The target is a bacterial acyl carrier protein, with this sequence: MNSMHAEIRSFVVTNFLFGDTSRAPGDADSLLATGVVDSTGVLELVEFLEGDLGVPVADHETVPANLDSIDNIARFVDKKRAGVSA

The starting binder, a nanobody numbered straight along its chain: QVKLEESGGGSVQAGGSLRLSCAASGHTSSIIKMGWFRQVPGKEREGVARIRIRGGGTWYADSVRDRFTISQDNAKNTVYLQMNSLKLEDTAIYYCTLIARRPGRRYQGEVVWGQGTQVTVSS

Computed backbone of the complex, before any changes:
């Protein structure tokens, strides 16, 4: 529906799948359980959120509830932009 | 623009070794990651190994872990795939790929693919 999901989806497919849309996860699918994001991929995701989307990510926020699906990431970004100015 | 040139493919007996090379040219400062995919004709491509240019972090498919090593020579803008203990199932076309940064982005990129090089493992 919104451009935030599309932007996150584009990053995930390009960065972790090298553009292979046939292997793209559904927006609610676990990125870790499906193997799309490996142990180093969380750092890359945080770098994208901070560097390209301008969303600061604290160490305690690097948890699956925030980061383990495209839906979770989009919700986290929306939360950070709407309510958590620190 | 970034271009790729692959080399090092060929035929080898099972248990043998090969080293693939992938040299990048052009706007190489924009490269974020480089890696290798392979494809058996009639099947989907699968990732083999990749390396993050900044920091050097590596990833390997489970089927090649401990047998293949990806490395980089930043002075030559080249990555290598050292393939040891080769098996019949490693026979495939191997593609070098990279992700190059889009203008205005630090981490969002676009993908460039090489032409592919044949690796054939025989008994």
């Amino acid at each position: 529906m919104n451009s935030m999901h599309a932007e996150i989806r584009s990053f995930v497919v390009t960065n972790f799948l090298f553009g292979d849309t046939s292997r793209a996860p559904g927006d609610a699918d676990s990125l870790l359980a499906t193997g799309v994001v490996d142990s180093t991929g969380v750092l890359e995701l945080v770098e994208f959120l901070e560097g390209d989307l301008g969303v600061p990510v604290a160490d305690h926020e690097t948890v699956p509830a925030n980061l383990d699906s495209i839906d979770n990431i989009a919700r986290f970004v929306d939360k950070k932009r709407a309510g958590v100015s620190a | 623009q970034v271009k790729l040139e692959e080399s090092g493919g060929g035929s080898v007996q099972a248990g043998g070794s090969l080293r693939l090379s992938c040299a990048a040219s052009g706007h190489t400062s924009s490269i974020i990651k480089m890696g290798w995919f392979r494809q058996v004709p009639g099947k989907e491509r699968e990732g083999v190994a990749r390396i993050r240019i900044r920091g050097g972090g590596t990833w390997y498919a489970d089927s090649v872990r401990d047998r293949f090593t990806i490395s980089q020579d930043n002075a030559k803008n080249t990555v290598y795939l050292q393939m040891n203990s080769l098996k019949l199932e490693d026979t495939a076309i191997y593609y070098c790929t990279l992700i190059a940064r889009r203008p205005g982005r630090r981490y969002q990129g676009e993908v460039v693919w090489g032409q592919g090089t044949q690796v054939t493992v025989s008994s």

All structures and effects on binding here are a computer model's best guesses, and none was measured.

The first trial put glycine in place of the binder's Gln108, a CDR3 residue that hydrogen-bonded to the target's Ser10, lay against Phe11 and reached Asp52 through its backbone. With this change, binding was predicted to weaken. Glycine kept no lasting contact, probably because it has no side chain and loosens the loop. The starting design remained the incumbent, the best so far.

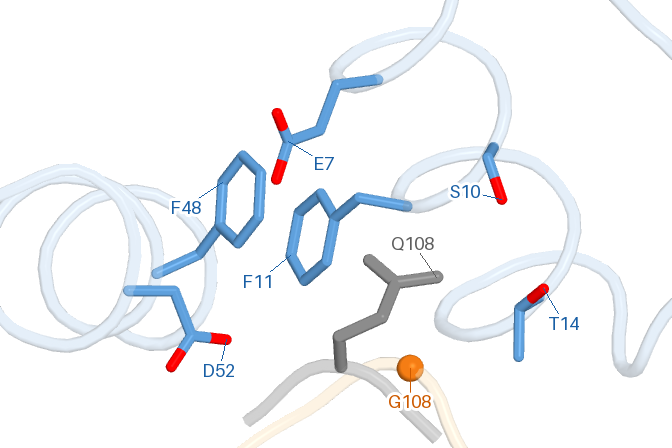
Glycine in place of Gln108 near the target's Ser10, Phe11 and Asp52, with the old side chain gray, the new residue orange and the target blue. These views use one predicted model apiece and draw its polar contacts as dashes; a bond that most other predictions lack is treated as absent in the text.

Next came leucine in place of Ile99, which rested on the target's Thr14, Asn15 and Phe18 from CDR3. The predicted outcome was a loss of affinity, and the change was dropped. Leucine held on to Asn15 alone. The two side chains are the same size, so this spot may prefer one that branches close to the backbone, as isoleucine does.

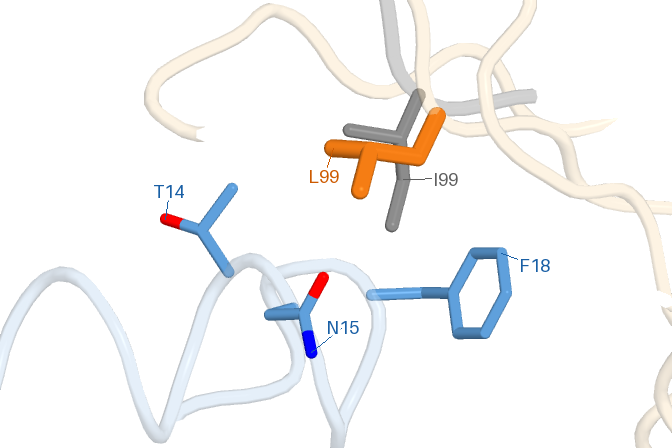
Leucine in place of Ile99, beside the target's Thr14, Asn15 and Phe18.

The third trial combined glycine in place of Arg54, glutamine in place of Leu98 and glycine in place of Arg106. Arg54, in CDR2, had no regular partner. In CDR3, Leu98 grazed the target's Phe18 and the backbone of Arg106 bonded to Asp52. Affinity would probably decrease, the model suggested, and the incumbent stayed. The complex could not be modelled reliably, so no contacts were available to explain why.

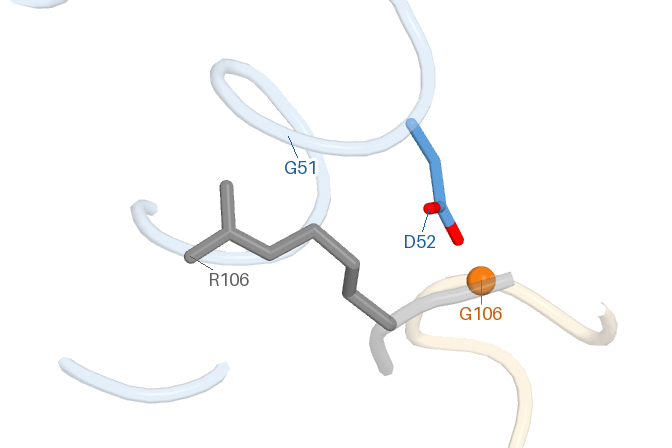
Glycine in place of Arg106, near the target's Gly51 and Asp52.

In CDR2, lysine in place of Arg50 was paired with tyrosine in place of Arg52. These arginines leaned on the target's Phe18 and Glu44, respectively. With both replaced, predicted binding weakened, and neither change was kept. Lysine still touched Phe18, while tyrosine met Thr40 and hydrogen-bonded to Glu44. The binder's Ile99 slipped off Asn15, but other contacts appeared, leaving the cause unclear.

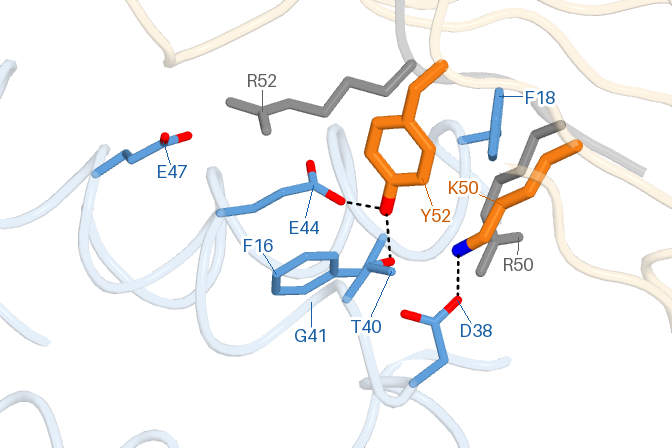
Lysine in place of Arg50 and tyrosine in place of Arg52, with the target's Phe18, Thr40 and Glu44.

The fifth trial stayed within CDR3: leucine in place of Thr97, lysine in place of Arg105 and histidine in place of Arg106. Thr97 touched the target's Phe18, Arg105 formed a salt bridge with Glu7, and both arginines contacted Asp52. The prediction was essentially no change in affinity, so the incumbent stood. Leucine and lysine took over the old contacts, and histidine added hydrogen bonds to Gly51 and Asp52. The binder's Gln108, however, left Ser10 and Phe11 for Glu7, so gains and losses may have cancelled.

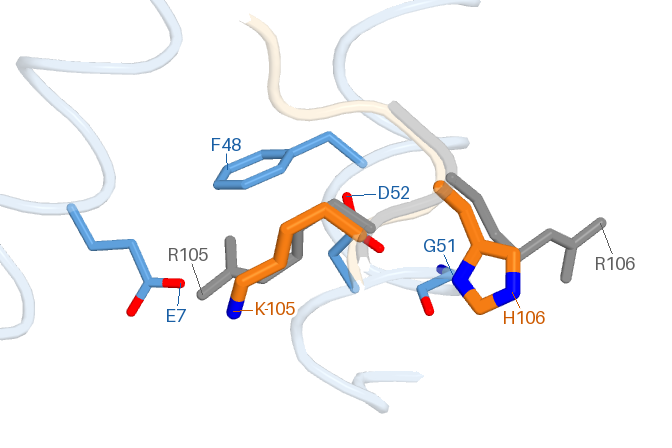
Lysine in place of Arg105 and histidine in place of Arg106, by the target's Glu7, Gly51 and Asp52.

Then came arginine in place of Tyr107, whose ring lay along a target helix at Glu47, Phe48, Gly51 and Asp52, with its backbone bonded to Asp52. In that event, affinity was expected to fall, and the tyrosine stayed. Arginine made a salt bridge with Glu47 but no longer rested on Gly51 or Asp52, and the binder's Ile99 lost Thr14. A long, charged side chain may be a poor fit beside the nonpolar Phe48, even with an acid nearby.

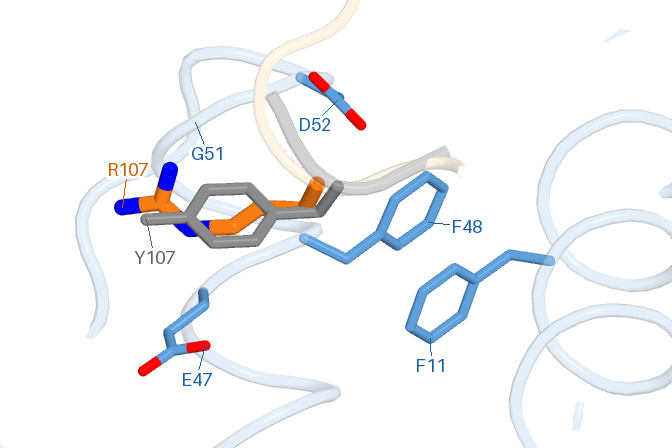
Arginine in place of Tyr107, among the target's Glu47, Phe48, Gly51 and Asp52.

The seventh trial brought tyrosine in place of Arg50, tyrosine in place of Ile99 and aspartate in place of Arg105. The first two positions flanked the target's Phe18, and the third paired with Glu7. With this set, modelled binding weakened sharply, and it was discarded. No trustworthy binding position emerged. Crowding around Phe18 and repulsion between acids are both plausible causes.

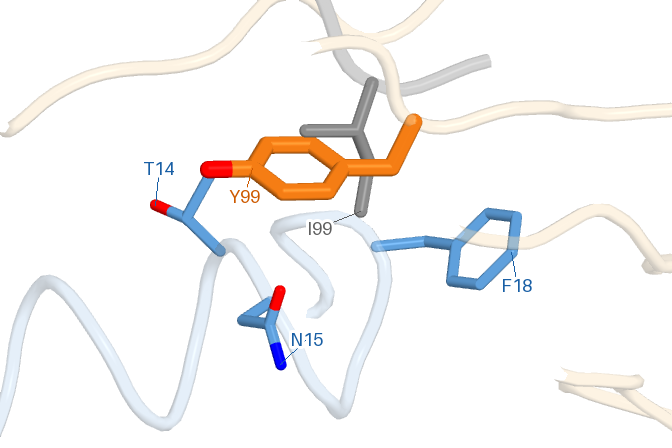
Tyrosine in place of Ile99, beside the target's Thr14, Asn15 and Phe18.

Lysine in place of Arg52, histidine in place of Tyr107 and leucine in place of Gly109 followed. Arg52 touched the target's Glu44, Tyr107 spanned Glu47 to Asp52, and Gly109 only brushed Thr14. The forecast was lower affinity, leaving the incumbent in place. Lysine formed a salt bridge with Glu44 and leucine reached Phe11, Thr14 and Asn15, but histidine kept only Asp52 and the binder's Arg105 lost its partners. CDR3 seemed to have traded its hold on one helix for contact with another.

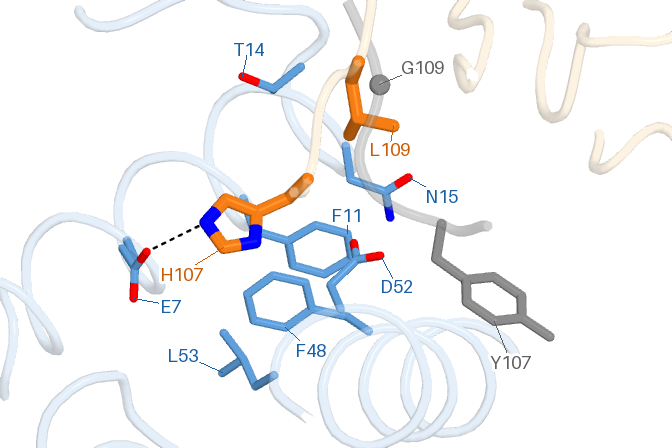
Histidine in place of Tyr107 and leucine in place of Gly109 near the target's Phe11, Thr14, Asn15 and Asp52, with the old binder overlaid on the new pose.

The ninth trial used arginine in place of Lys33, valine in place of Ile99 and methionine in place of Gln108. From CDR1, Lys33 bonded to the backbone of the target's Asn15, touched Phe18 and paired with Glu44. Ile99 covered Thr14, Asn15 and Phe18, while Gln108 met Ser10, Phe11 and Asp52. Affinity would probably increase, by the model's estimate, and this design became the incumbent.

Arginine kept the lysine's contacts and added Phe16. Valine gave up Thr14, which methionine picked up while lying across Ser10 and Phe11. The backbone of the binder's Gly109 also bonded to Asn15, although Arg105 and Arg106 lost contacts. A flexible, nonpolar methionine plausibly suits the surface around Phe11, but the credit belongs to the set.

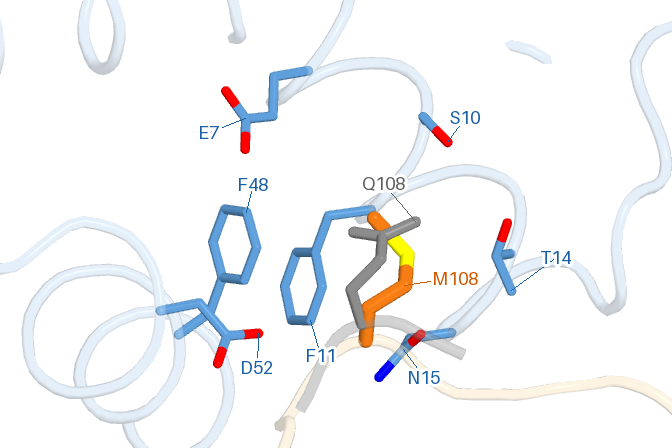
Methionine in place of Gln108, with the target's Ser10, Phe11, Thr14 and Asp52.

On that background came phenylalanine in place of Arg52, by now salt-bridged to the target's Glu44, and tyrosine in place of Val111, which touched Phe18 from CDR3. With the pair, computed binding dropped steeply, and both were rejected. The model could not place the binder with any assurance. The swap removed a charge pair and added bulk near Phe18, either of which might have mattered.

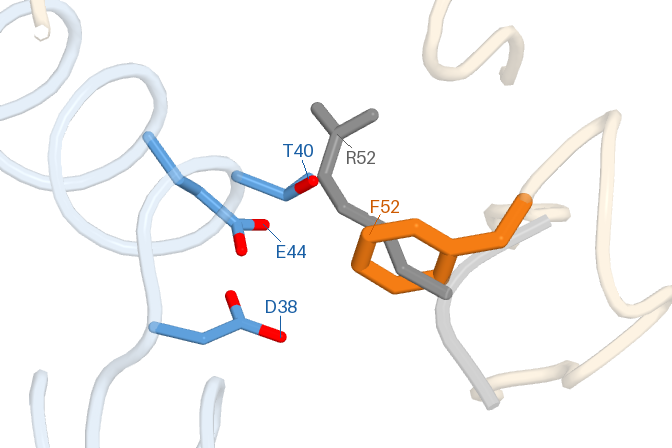
Phenylalanine in place of Arg52, near the target's Asp38, Thr40 and Glu44.

The eleventh trial was leucine in place of Met34, a CDR1 residue with only a glancing touch on the target's Phe18. The predicted result was a loss of affinity, so methionine stayed. Leucine was just as marginal, and the contacts offered no explanation. This position usually points into a nanobody's core, so the effect may have been indirect.

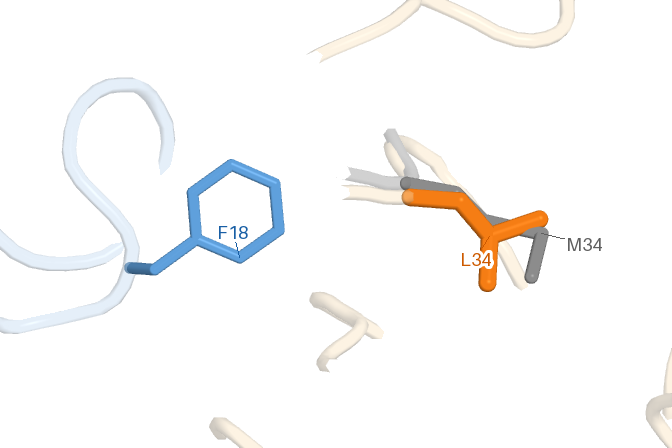
Leucine in place of Met34, near the target's Phe18.

Alanine in place of Tyr107 was next. In the incumbent, the tyrosine lay on the target's Glu47, Phe48, Gly51 and Asp52, and its backbone bonded to Asn15 and Asp52. Given this change, affinity was expected to rise, and the variant took over as incumbent. Alanine preserved the backbone bonds and the contact with Glu47 and Phe48, and also reached Phe11. A small nonpolar group may let the loop settle against the phenylalanines, which arginine and histidine apparently had not allowed.

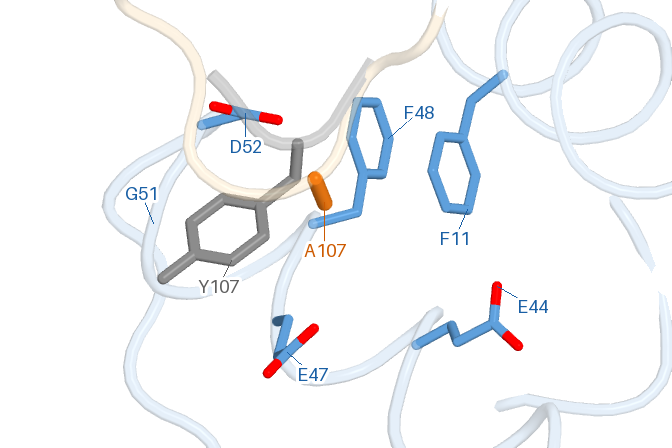
Alanine in place of Tyr107, among the target's Phe11, Glu47, Phe48 and Asp52.

The thirteenth trial joined valine in place of Arg33, tyrosine in place of Thr97 and asparagine in place of Ala107. Arg33 linked the target's Asn15, Phe16, Phe18 and Glu44, Thr97 touched Phe18, and Ala107 sat by Phe11 and Phe48. With these changes, predicted binding weakened greatly, and the incumbent held. There was no dependable model of the complex. Valine cannot supply arginine's polar bonds, though the added bulk at 97 or polarity at 107 could also have been responsible.

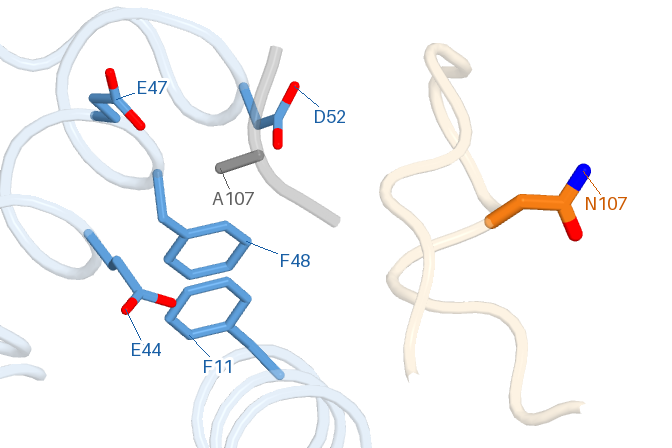
Asparagine in place of Ala107 near the target's Phe11, Glu47 and Phe48, with the variant overlaid on the earlier design's pose.

Histidine in place of Arg33 was then tried with alanine in place of Arg52. Both arginines formed salt bridges with the target's Glu44, and Arg52 also touched Thr40. The computed outcome was about the same affinity, and the arginines stayed. Histidine rested on Phe18 and hydrogen-bonded to Glu44, alanine had no stable contact, and the binder's Trp59 met Arg23. The salt bridges thus seemed dispensable here, perhaps because histidine still engaged Glu44.

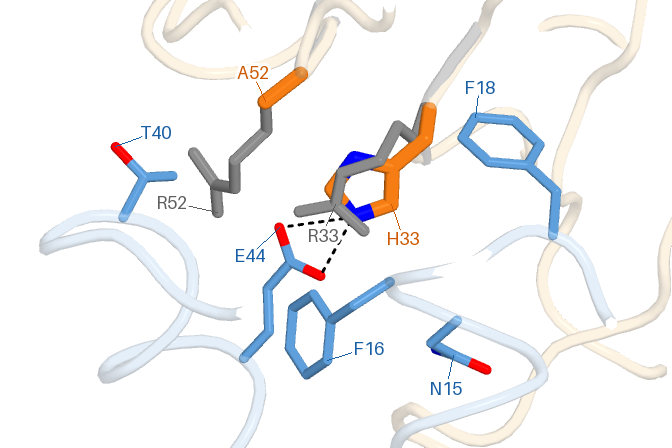
Histidine in place of Arg33 and alanine in place of Arg52, with the target's Phe18, Thr40 and Glu44.

The fifteenth trial took glutamine in place of Arg33, lysine in place of Arg105 and aspartate in place of Gly109. Arg33 spanned the target's Asn15, Phe16, Phe18 and Glu44, Arg105 now paired with Asp52, and Gly109 bonded to Asn15. Affinity would probably decrease a great deal, the model indicated, and the set was abandoned. Glutamine lost Phe16 and Glu44, and lysine switched to Glu7. Aspartate gave up the bond to Asn15, as did the binder's Ala107, while Arg106 acquired one. The loop's backbone register may have been upset.

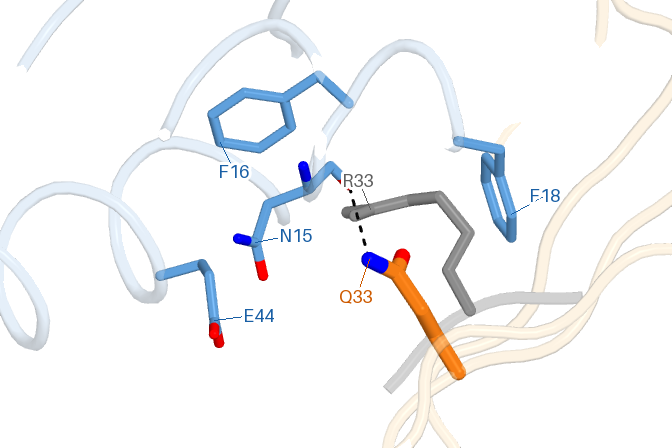
Glutamine in place of Arg33, beside the target's Asn15, Phe16, Phe18 and Glu44.

Then came lysine in place of Arg54, which had no consistent contact with the target. With this change, modelled binding held steady, and the incumbent was retained. Lysine found no partner either, a likely result of swapping like charges at an unengaged position.

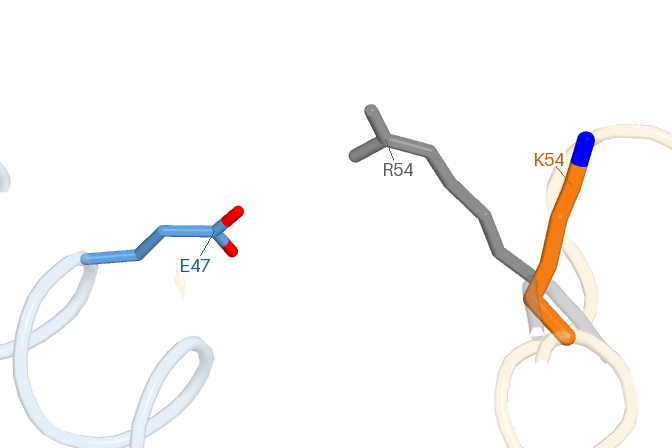
Lysine in place of Arg54, with the target's Glu47.

The seventeenth trial paired glycine in place of Arg50 with aspartate in place of Gly55, both in CDR2. Arg50 lay on the target's Phe18 and bonded to the backbone of its Phe16 and Gly35, while Gly55 made no lasting contact. The prediction was a gain of affinity, making this the new incumbent.

Glycine hardly reached Phe18, but aspartate settled against Thr40 and hydrogen-bonded to it. The binder's Arg54 now touched Thr40 and formed a salt bridge with Glu47, while Thr97 left Phe18. Removing a long side chain may have let CDR2 approach the helix, or aspartate may have anchored it there. Neither change was tried alone.

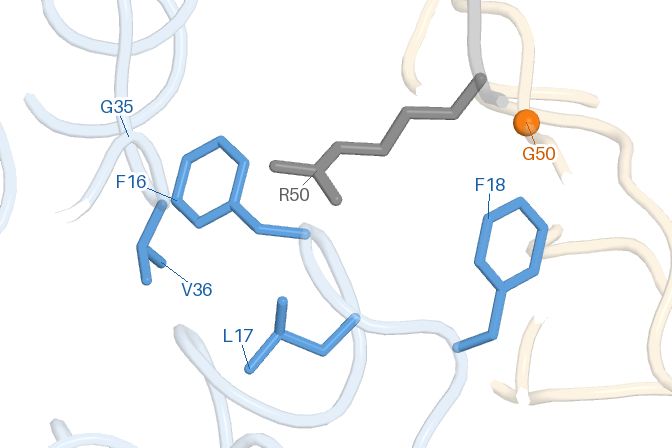
Glycine in place of Arg50, near the target's Phe16, Phe18 and Gly35.

Lysine in place of Arg33, asparagine in place of Asp55 and tyrosine in place of Met108 came next. Arg33 held the target's Asn15, Phe16, Phe18 and Glu44, Asp55 held Thr40, and Met108 covered Ser10, Phe11, Thr14 and Phe48. In this case, affinity was expected to fall sharply, and none was kept. Tyrosine retained methionine's contacts and added a bond to Ser10. Lysine, however, lost Phe16, and both asparagine and the binder's Arg54 withdrew from Thr40. The looser hold of CDR1 and CDR2 is one possible explanation.

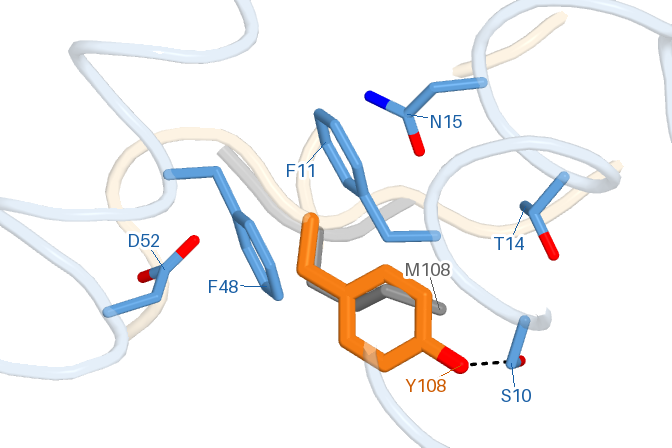
Tyrosine in place of Met108, with the target's Ser10, Phe11, Thr14 and Phe48.

The nineteenth trial put aspartate in place of the binder's Gly35, in CDR1, which only skimmed the target's Phe18. With it, predicted binding became much weaker, and the glycine stayed. Aspartate pressed on Phe18, and the binder's Arg33 lost Asn15 and Phe16. A charged group had probably intruded on space needed for the nonpolar ring.

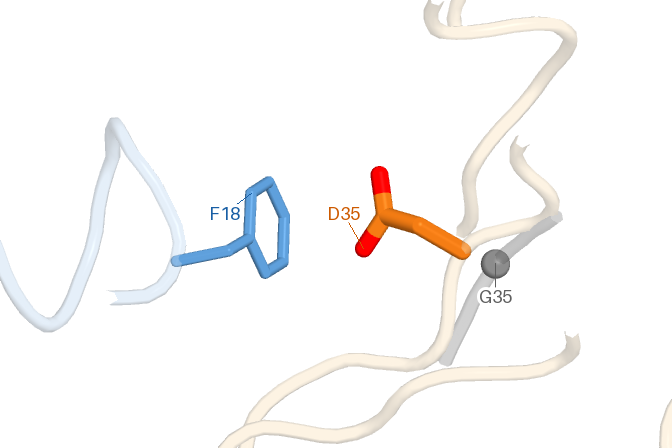
Aspartate in place of the binder's Gly35 beside the target's Phe18, with the old binder overlaid on the new pose.

The best design overall came from the seventeenth trial and was predicted to bind far better than the start, with a confidently modelled interface. It carried Arg33, Gly50, Asp55, Val99, Ala107 and Met108.

Its sequence was: QVKLEESGGGSVQAGGSLRLSCAASGHTSSIIRMGWFRQVPGKEREGVAGIRIRDGGTWYADSVRDRFTISQDNAKNTVYLQMNSLKLEDTAIYYCTLVARRPGRRAMGEVVWGQGTQVTVSS

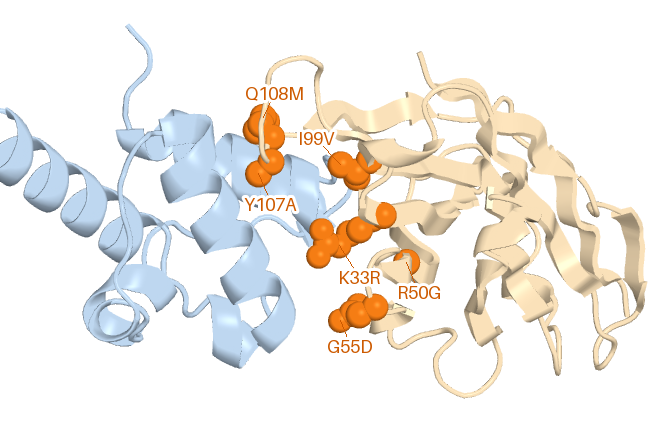
The whole final complex, with the target pale blue, the binder pale orange and the side chains that differ from the start as orange spheres.

For this target, the predictions favor a roomy, largely nonpolar seat for its Phe18, lined by the binder's Phe37, Val99, Val111 and Arg33. Glycine suits binder position 35 and, alongside Asp55, position 50. Position 99 appears to prefer branching near the backbone. Aspartate at 35 was costly by itself, and every set that put tyrosine at 50, 97, 99 or 111 fared badly.

In CDR3, they favor small, nonpolar Ala107 and flexible Met108 against the target's Phe11 and Phe48, with the backbone of residues 106 to 109 free to bond to Asn15 and Asp52. Arginine at 107 and glycine at 108 are best avoided, and replacing Gly109 looks risky.

Along the target's acidic helix, they favor a binder residue at 33 that reaches both Phe18 and Glu44, as arginine does, and aspartate at 55 for Thr40. The binder's Arg52, Arg54 and Arg105 pair with the target's Asp38, Glu47 and Asp52, respectively. Yet salt bridges came and went without reliably tracking predicted affinity, so the fit around the phenylalanines and the backbone bonds look like the features to protect first.